# Antibody mutations against TusB

The target is protein TusB from Photobacterium: MLHTVTRSPFQSHALAQCLQFICAGDEILLLEDAVNVAVSENIYFDLIKNIGVKIYLLEADIIARGLQDKCDKSLDVIDYKGFVFLTEQHAQHMRWA

The starting antibody Fv, numbered sequentially along each chain: VH: QVQLQESGPGLVKPSETLSLTCTVSGFSINSGDWHWVRQAPGKGLEWLGVIDSLGEPAYNTPFTSRLTISVDTSKNQFSLKLSSVTAADTAVYYCARSARRGSVHWGQGTLVTVSS VL: EIVLTQSPDFQSVTPKEKVTITCRASQSVGYYLHWYQQKPDQSPKLLIKHGSTLASGIPSRFSGSGSGTDFTLTINSLEAEDAATYYCQQVYVLPTTFGQGTKLEIK

Predicted starting complex, target first:
Amino acid sequence: MLHTVTRSPFQSHALAQCLQFICAGDEILLLEDAVNVAVSENIYFDLIKNIGVKIYLLEADIIARGLQDKCDKSLDVIDYKGFVFLTEQHAQHMRWA
Amino acid sequence: QVQLQESGPGLVKPSETLSLTCTVSGFSINSGDWHWVRQAPGKGLEWLGVIDSLGEPAYNTPFTSRLTISVDTSKNQFSLKLSSVTAADTAVYYCARSARRGSVHWGQGTLVTVSS
Amino acid sequence: EIVLTQSPDFQSVTPKEKVTITCRASQSVGYYLHWYQQKPDQSPKLLIKHGSTLASGIPSRFSGSGSGTDFTLTINSLEAEDAATYYCQQVYVLPTTFGQGTKLEIK
Repeated sequence: MLHTVTRSPFQSHALAQCLQFICAGDEILLLEDAVNVAVSENIYFDLIKNIGVKIYLLEADIIARGLQDKCDKSLDVIDYKGFVFLTEQHAQHMRWA
Repeated sequence: QVQLQESGPGLVKPSETLSLTCTVSGFSINSGDWHWVRQAPGKGLEWLGVIDSLGEPAYNTPFTSRLTISVDTSKNQFSLKLSSVTAADTAVYYCARSARRGSVHWGQGTLVTVSS
Repeated sequence: EIVLTQSPDFQSVTPKEKVTITCRASQSVGYYLHWYQQKPDQSPKLLIKHGSTLASGIPSRFSGSGSGTDFTLTINSLEAEDAATYYCQQVYVLPTTFGQGTKLEIK
């Protein structure tokens, strides 16, 4: 299953709720304000580094927020082609907001 | 080495605004998450709110209508304003930094008394 | 809001004995729980981060265990300077919350 998260931990519990439902083989895509957790000194970065599933961030949303130089280099940032590919790899998805 | 120091009036009259500043040294205010926590005399710790390095605040539910947290990047400071105070707001106020890998730093605390 | 309930509220302990303090969360917080020590007129001091990781400069007699909803702070051989109030804090969701505290006294 592909999970998409669109809000930061400062806005809602969307990421935390998503993390409670993750199963092996699932993947997470961070979109919109959820990409803010990728800032290298953000405390909520600890949530995404130890979860045991692949986590991706949409490059367009990083650029829109001016975060290109603030994001941790270890994260998997994908462009729109990567986004389309990821959605095709999963028959089901769930949106968390 | 990161140091946080609270400053502001120790006495505030009821119905007025409590205003505190936290001065940060040894680290940039643009790196980390910046919290206010208080402790009433003889009581436990109460989290008030946080502001991140992007300037986005989050407030504890009881304080959403009264609390403002803001950052002054040029002075490497962040601040708290709590409006319409009562005797129930008498407490030691702490500023704190949190960051990834469970990094946490606390200020020394400042007592604010709300009294006429 | 995630409520943290500590046990006991108060404990009087003989030096050199083992002390155990528990923290129960109203819902799972994974490993995202910190333990603090607070002495009178001092700010909280981080002891354990993320459930079990000893903070820098903290004596090895302190240890943490647990995950999800049930967490334990252990002091394996109590020293006189360990008399303090102890708090757990969940750092999983906002609002971040603290336990009510456990006051530890020396007999």

All structures and binding outcomes here are computed predictions, and none has been measured.

## VH A to G at position 99

Q: VH A99, in CDR-H3, grazes target E41, I43 and D46. How does glycine compare with the starting baseline?

A: The mutant ranks lower and is dropped. It has no reliable modelled pose, but losing the methyl group may loosen the loop.

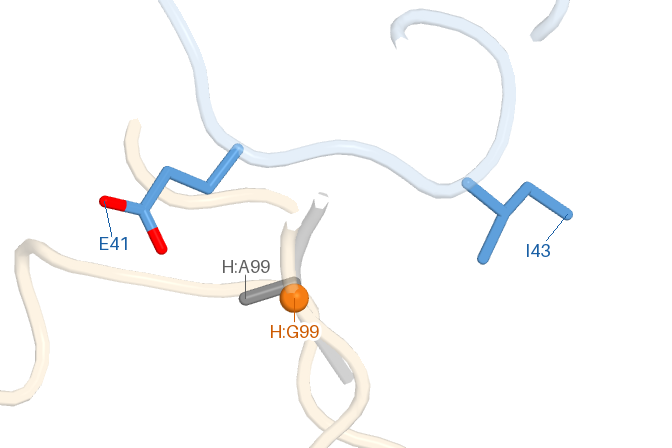
VH A to G at position 99 beside target E41 and I43, with the old side chain gray, the new orange and target residues blue. These views use one predicted model apiece and draw its polar contacts as dashes; the discussion ignores those that don't recur across predictions.

## VL Y to F at position 92

Q: VL Y92, in CDR-L3, lies against target A16 and L47 and hydrogen-bonds to the A16 backbone. What does removing its hydroxyl do?

A: Predicted binding is about unchanged, so tyrosine stays. Phenylalanine loses the hydrogen bond but contacts target A16, Q20 and L47, suggesting that the ring matters most.

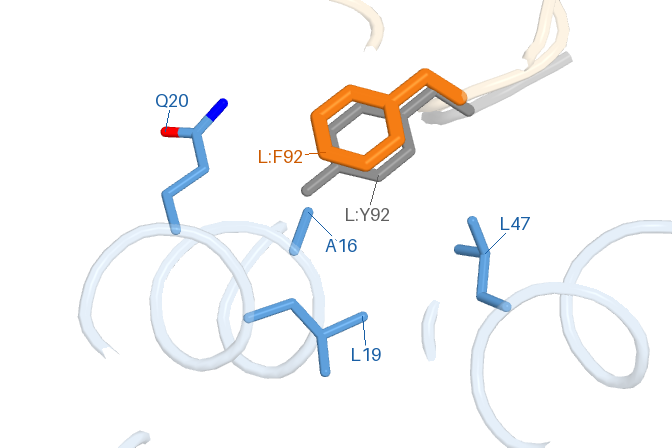
VL Y to F at position 92, with target A16, L19, Q20 and L47.

## VL G to L at position 30

Q: VL G30, in CDR-L1, has no consistent target contact. How does leucine fare?

A: It is predicted to bind better and becomes the baseline. Leucine brushes target L19, Q20 and I51, perhaps adding some nonpolar coverage.

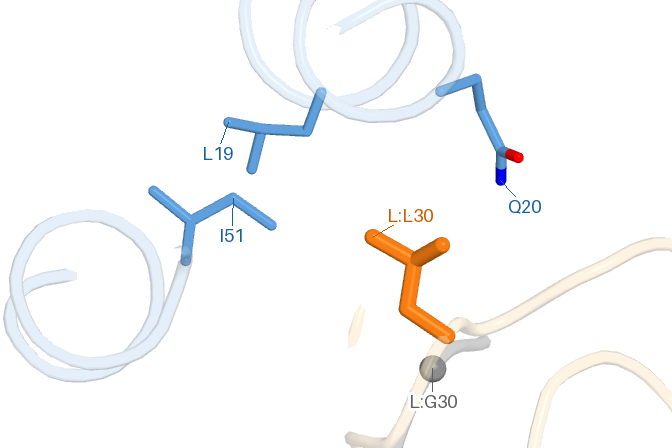
VL G to L at position 30, with target L19, Q20 and I51.

## VH A to F at position 99

Q: VH A99 now lightly touches target E41 and D46. What happens with phenylalanine?

A: This mutant ranks far lower, and alanine remains. No dependable pose emerges; the ring is probably too bulky for the space.

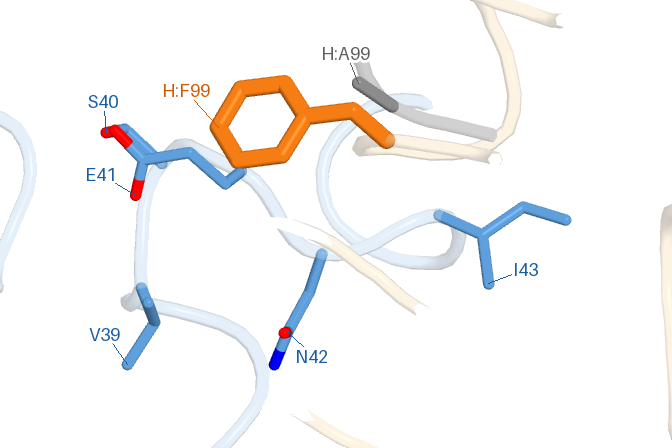
VH A to F at position 99, overlaid on the baseline pose beside target V39 through I43.

## VL Y to I at position 31

Q: VL Y31, in CDR-L1, makes no lasting contact with TusB. What is expected of isoleucine?

A: The mutation is expected to help and joins the baseline. Isoleucine only skims target N50, so the contacts do little to explain the gain.

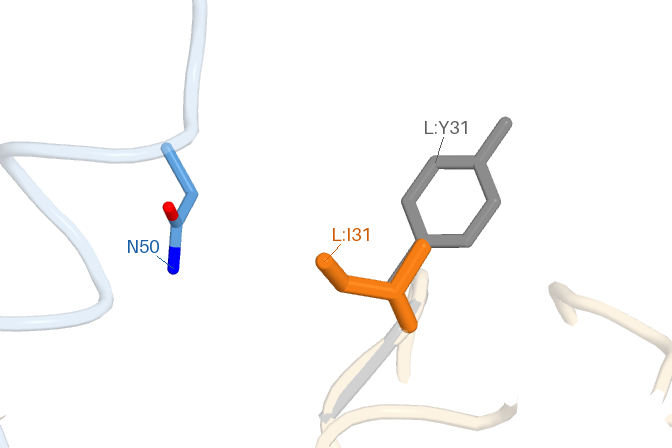
VL Y to I at position 31, with target N50.

## VH R to K at position 100

Q: VH R100, in CDR-H3, rests on target E41 and F45 and forms a salt bridge with D72. How does lysine compare?

A: The two rank about equally, and arginine is kept. Lysine preserves those contacts and adds target S40, so either long, positive side chain seems to serve.

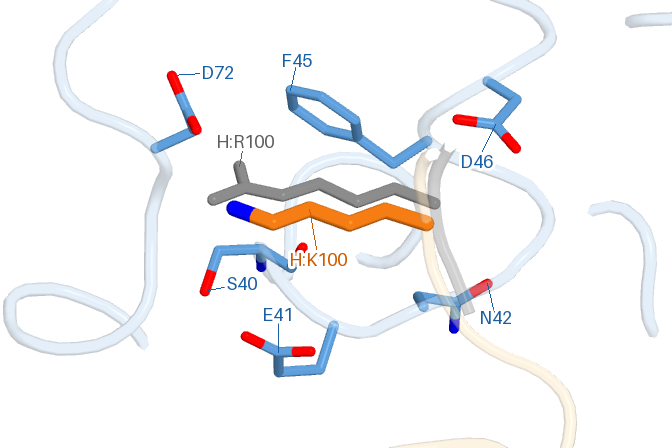
VH R to K at position 100, with target S40, E41, F45 and D72.

## VL Y to D at position 92

Q: VL Y92 now contacts target A16, Q20 and L47, hydrogen-bonding to Q20 and the A16 backbone. What does aspartate do here?

A: It is predicted to diminish binding sharply and is discarded. The mutant cannot be placed with confidence. Since phenylalanine is tolerated, the likely cause is trading a ring for a short, charged group against nonpolar residues.

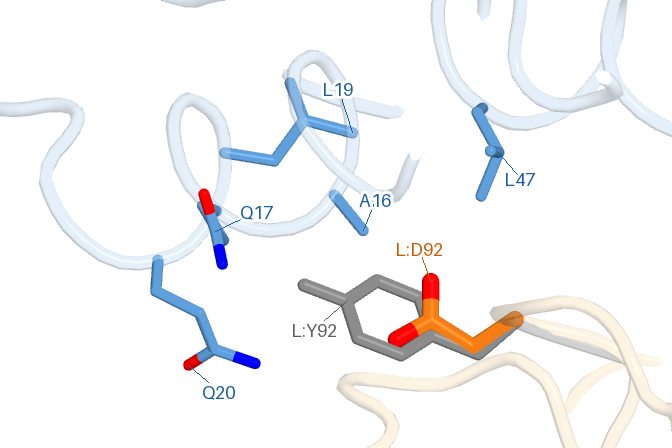
VL Y to D at position 92, overlaid on the baseline pose beside target A16, Q20 and L47.

## VH S to D at position 53

Q: VH S53, in CDR-H2, just reaches target V39. Where does an aspartate mutant rank?

A: Far lower, so serine stays. The pose is uncertain, but a carboxylate may be costly to shield from water beside a valine.

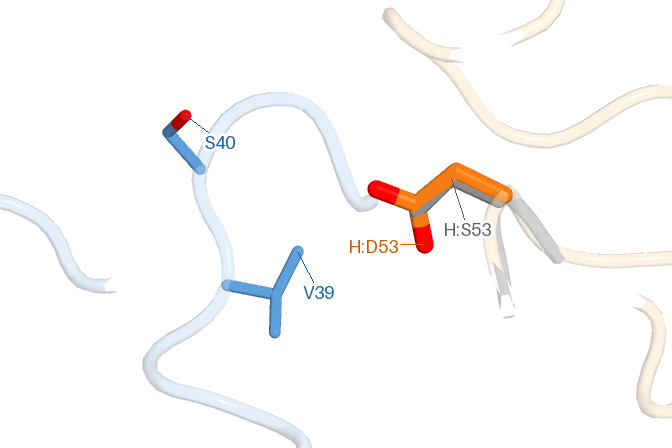
VH S to D at position 53, overlaid on the baseline pose beside target V39 and S40.

## VH G to N at position 32

Q: VH G32, in CDR-H1, makes faint contact with target E41. What follows from substituting asparagine?

A: The mutation is expected to hurt greatly and is not kept. No trustworthy pose results. The loop may need glycine's backbone freedom or lack room for a side chain.

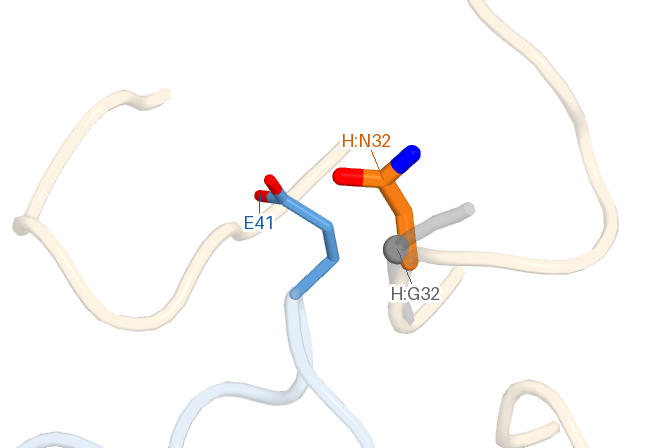
VH G to N at position 32, overlaid on the baseline pose beside target E41.

## VH S to G at position 31

Q: Neighbouring VH S31 also grazes target E41. Does glycine change anything?

A: The ranking hardly moves, and the baseline stands. Glycine still grazes E41, although VH L54 loses target V39 and VL Y92 stops packing against target Q20. The serine side chain appears to contribute little.

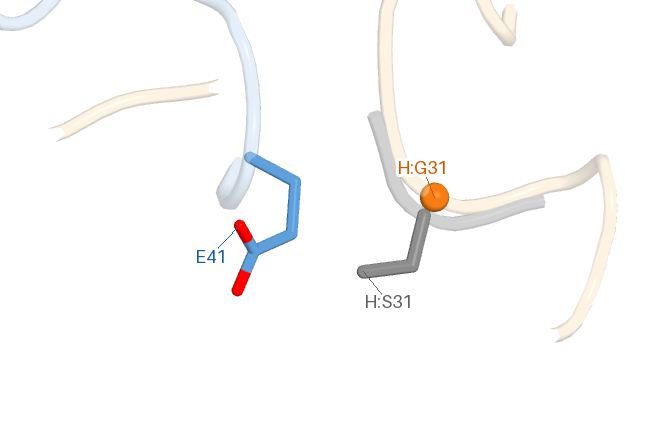
VH S to G at position 31, with target E41.

## VH D to E at position 33

Q: VH D33, in CDR-H1, hydrogen-bonds to the backbone of target I43. How does the longer glutamate do?

A: It is predicted to bind worse, leaving aspartate in place. Glutamate rests on target N42 without that bond, and VL H50 loses its hydrogen bond to target D46. With charge unchanged, the extra length probably spoils the geometry.

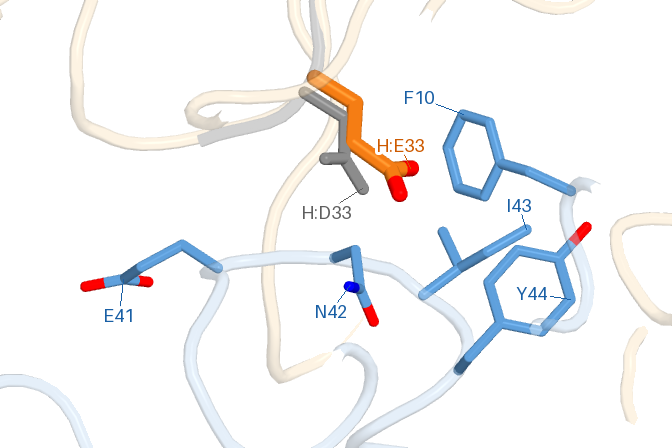
VH D to E at position 33, with target F10 and E41 through Y44.

## VH D to N at position 52

Q: VH D52, in CDR-H2, sits against target F10. What is the effect of asparagine?

A: A large boost in binding is predicted, and this mutant becomes the baseline. Asparagine still meets F10. Hydrogen bonds appear between the VH G32 and target E41 backbones, VH E56 and target S8, and VL S28 and target Q20, while VH S98 loses target I43. A neutral amide is probably easier than a charge to bury beside the ring.

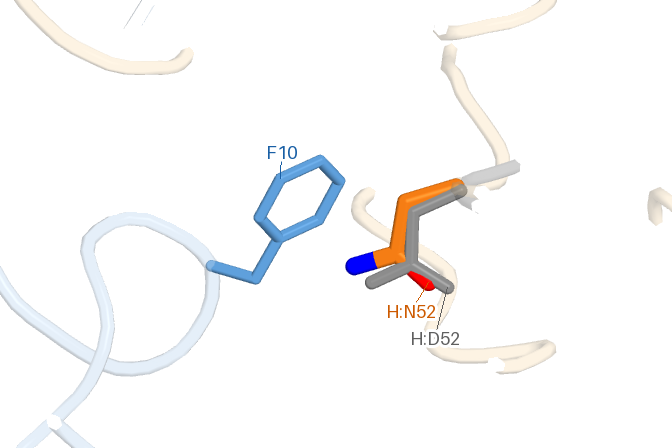
VH D to N at position 52, with target F10.

## VL V to L at position 93

Q: VL V93, in CDR-L3, leans on target H13. How does leucine rank?

A: Lower, so valine is retained. Leucine reaches target H13 and A16, but VH S31 loses target E41 and VL S28 loses a hydrogen bond to target Q20. The added bulk may nudge the interface out of alignment.

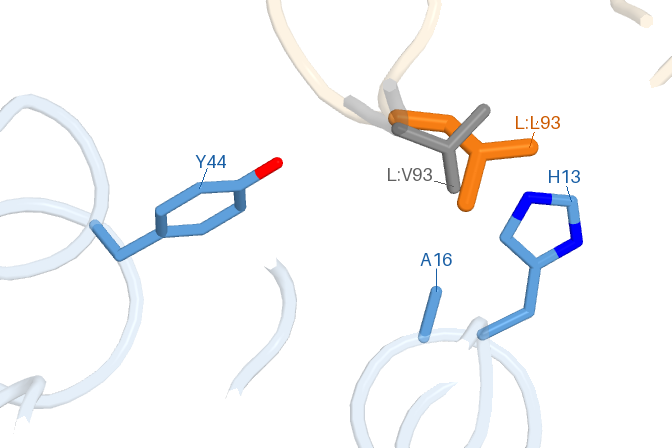
VL V to L at position 93, with target H13, A16 and Y44.

## VH A to N at position 99

Q: In this baseline, VH A99 skims target E41, N42, I43 and D46. What does asparagine bring?

A: Predicted binding is worse, and alanine stays. Asparagine brushes target E41, N42 and I43, while the VH R101 backbone loses its hydrogen bond to target D46. Taken with glycine and phenylalanine, this suggests that alanine steadies the loop without crowding it.

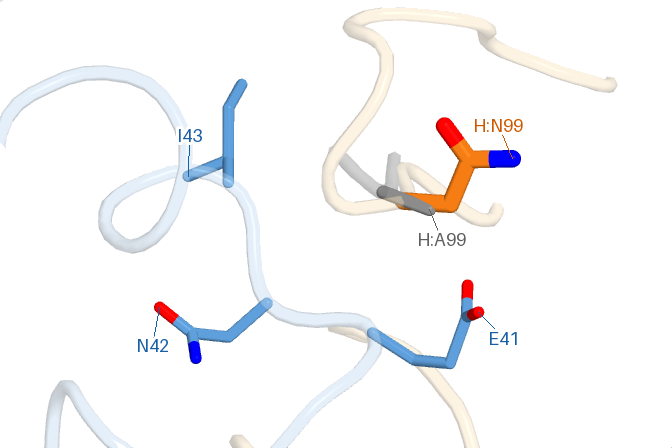
VH A to N at position 99, with target E41, N42 and I43.

## VL L to Q at position 30

Q: VL L30 now lies against target Q20. How does glutamine fare there?

A: The mutant ranks far lower and is set aside. Glutamine merely grazes target I51. Despite new contacts elsewhere, hydrogen bonds vanish between VL S28 and target Q20 and between VL H50 and target D46. Leucine's nonpolar bulk may seat CDR-L1 as neither glycine nor glutamine can.

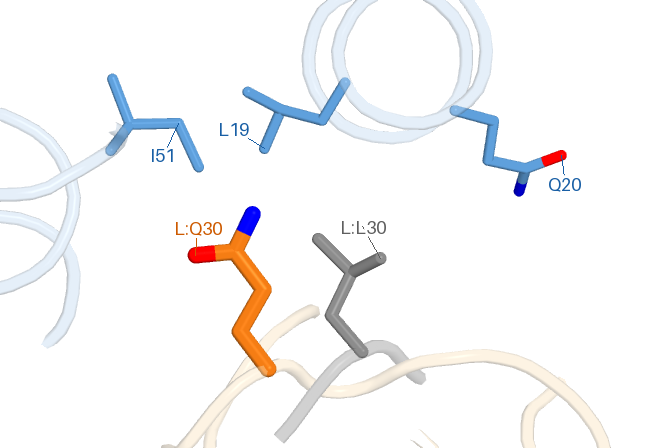
VL L to Q at position 30, with target L19, Q20 and I51.

## The overall best design

The best design carries VL G to L at position 30, VL Y to I at position 31 and VH D to N at position 52. It ranks far higher than the start, with a confidently predicted interface.

Its sequence: VH: QVQLQESGPGLVKPSETLSLTCTVSGFSINSGDWHWVRQAPGKGLEWLGVINSLGEPAYNTPFTSRLTISVDTSKNQFSLKLSSVTAADTAVYYCARSARRGSVHWGQGTLVTVSS VL: EIVLTQSPDFQSVTPKEKVTITCRASQSVLIYLHWYQQKPDQSPKLLIKHGSTLASGIPSRFSGSGSGTDFTLTINSLEAEDAATYYCQQVYVLPTTFGQGTKLEIK

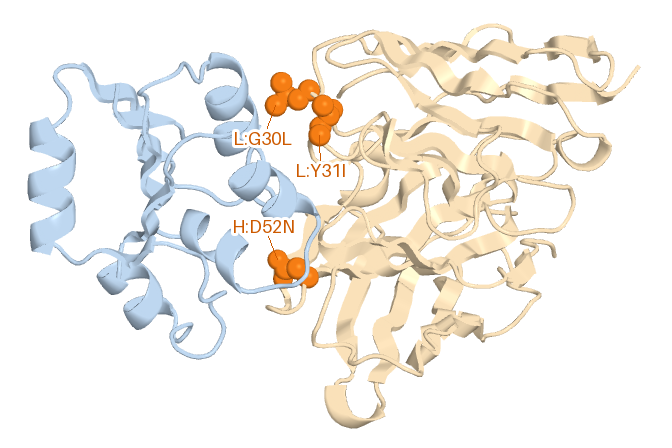
The final complex, with TusB pale blue, the antibody pale orange and side chains that differ from the start as orange spheres.

## What TusB wants from a binder

In VH, the predictions favor neutral asparagine at position 52 against target F10, which VH V50, E56 and A58 and VL L94 also surround. They favor the short aspartate at VH 33 for the target I43 backbone, and accept arginine or lysine at VH 100 opposite target D72.

In VL, they favor an aromatic ring at position 92 against target A16 and L47, leucine at 30 beside target Q20, isoleucine at 31 and compact valine at 93. The modelled interface also holds target D46 through VL Y32, VL H50 and the CDR-H3 backbone, and covers target N36, V39 and L67 with VH L54, though no mutant tests these residues directly.

The predictions disfavor aspartate at VH 52, VH 53 or VL 92, and glutamine or glycine at VL 30. Small residues with little contact can still matter, so VH G32 and A99 look best left alone.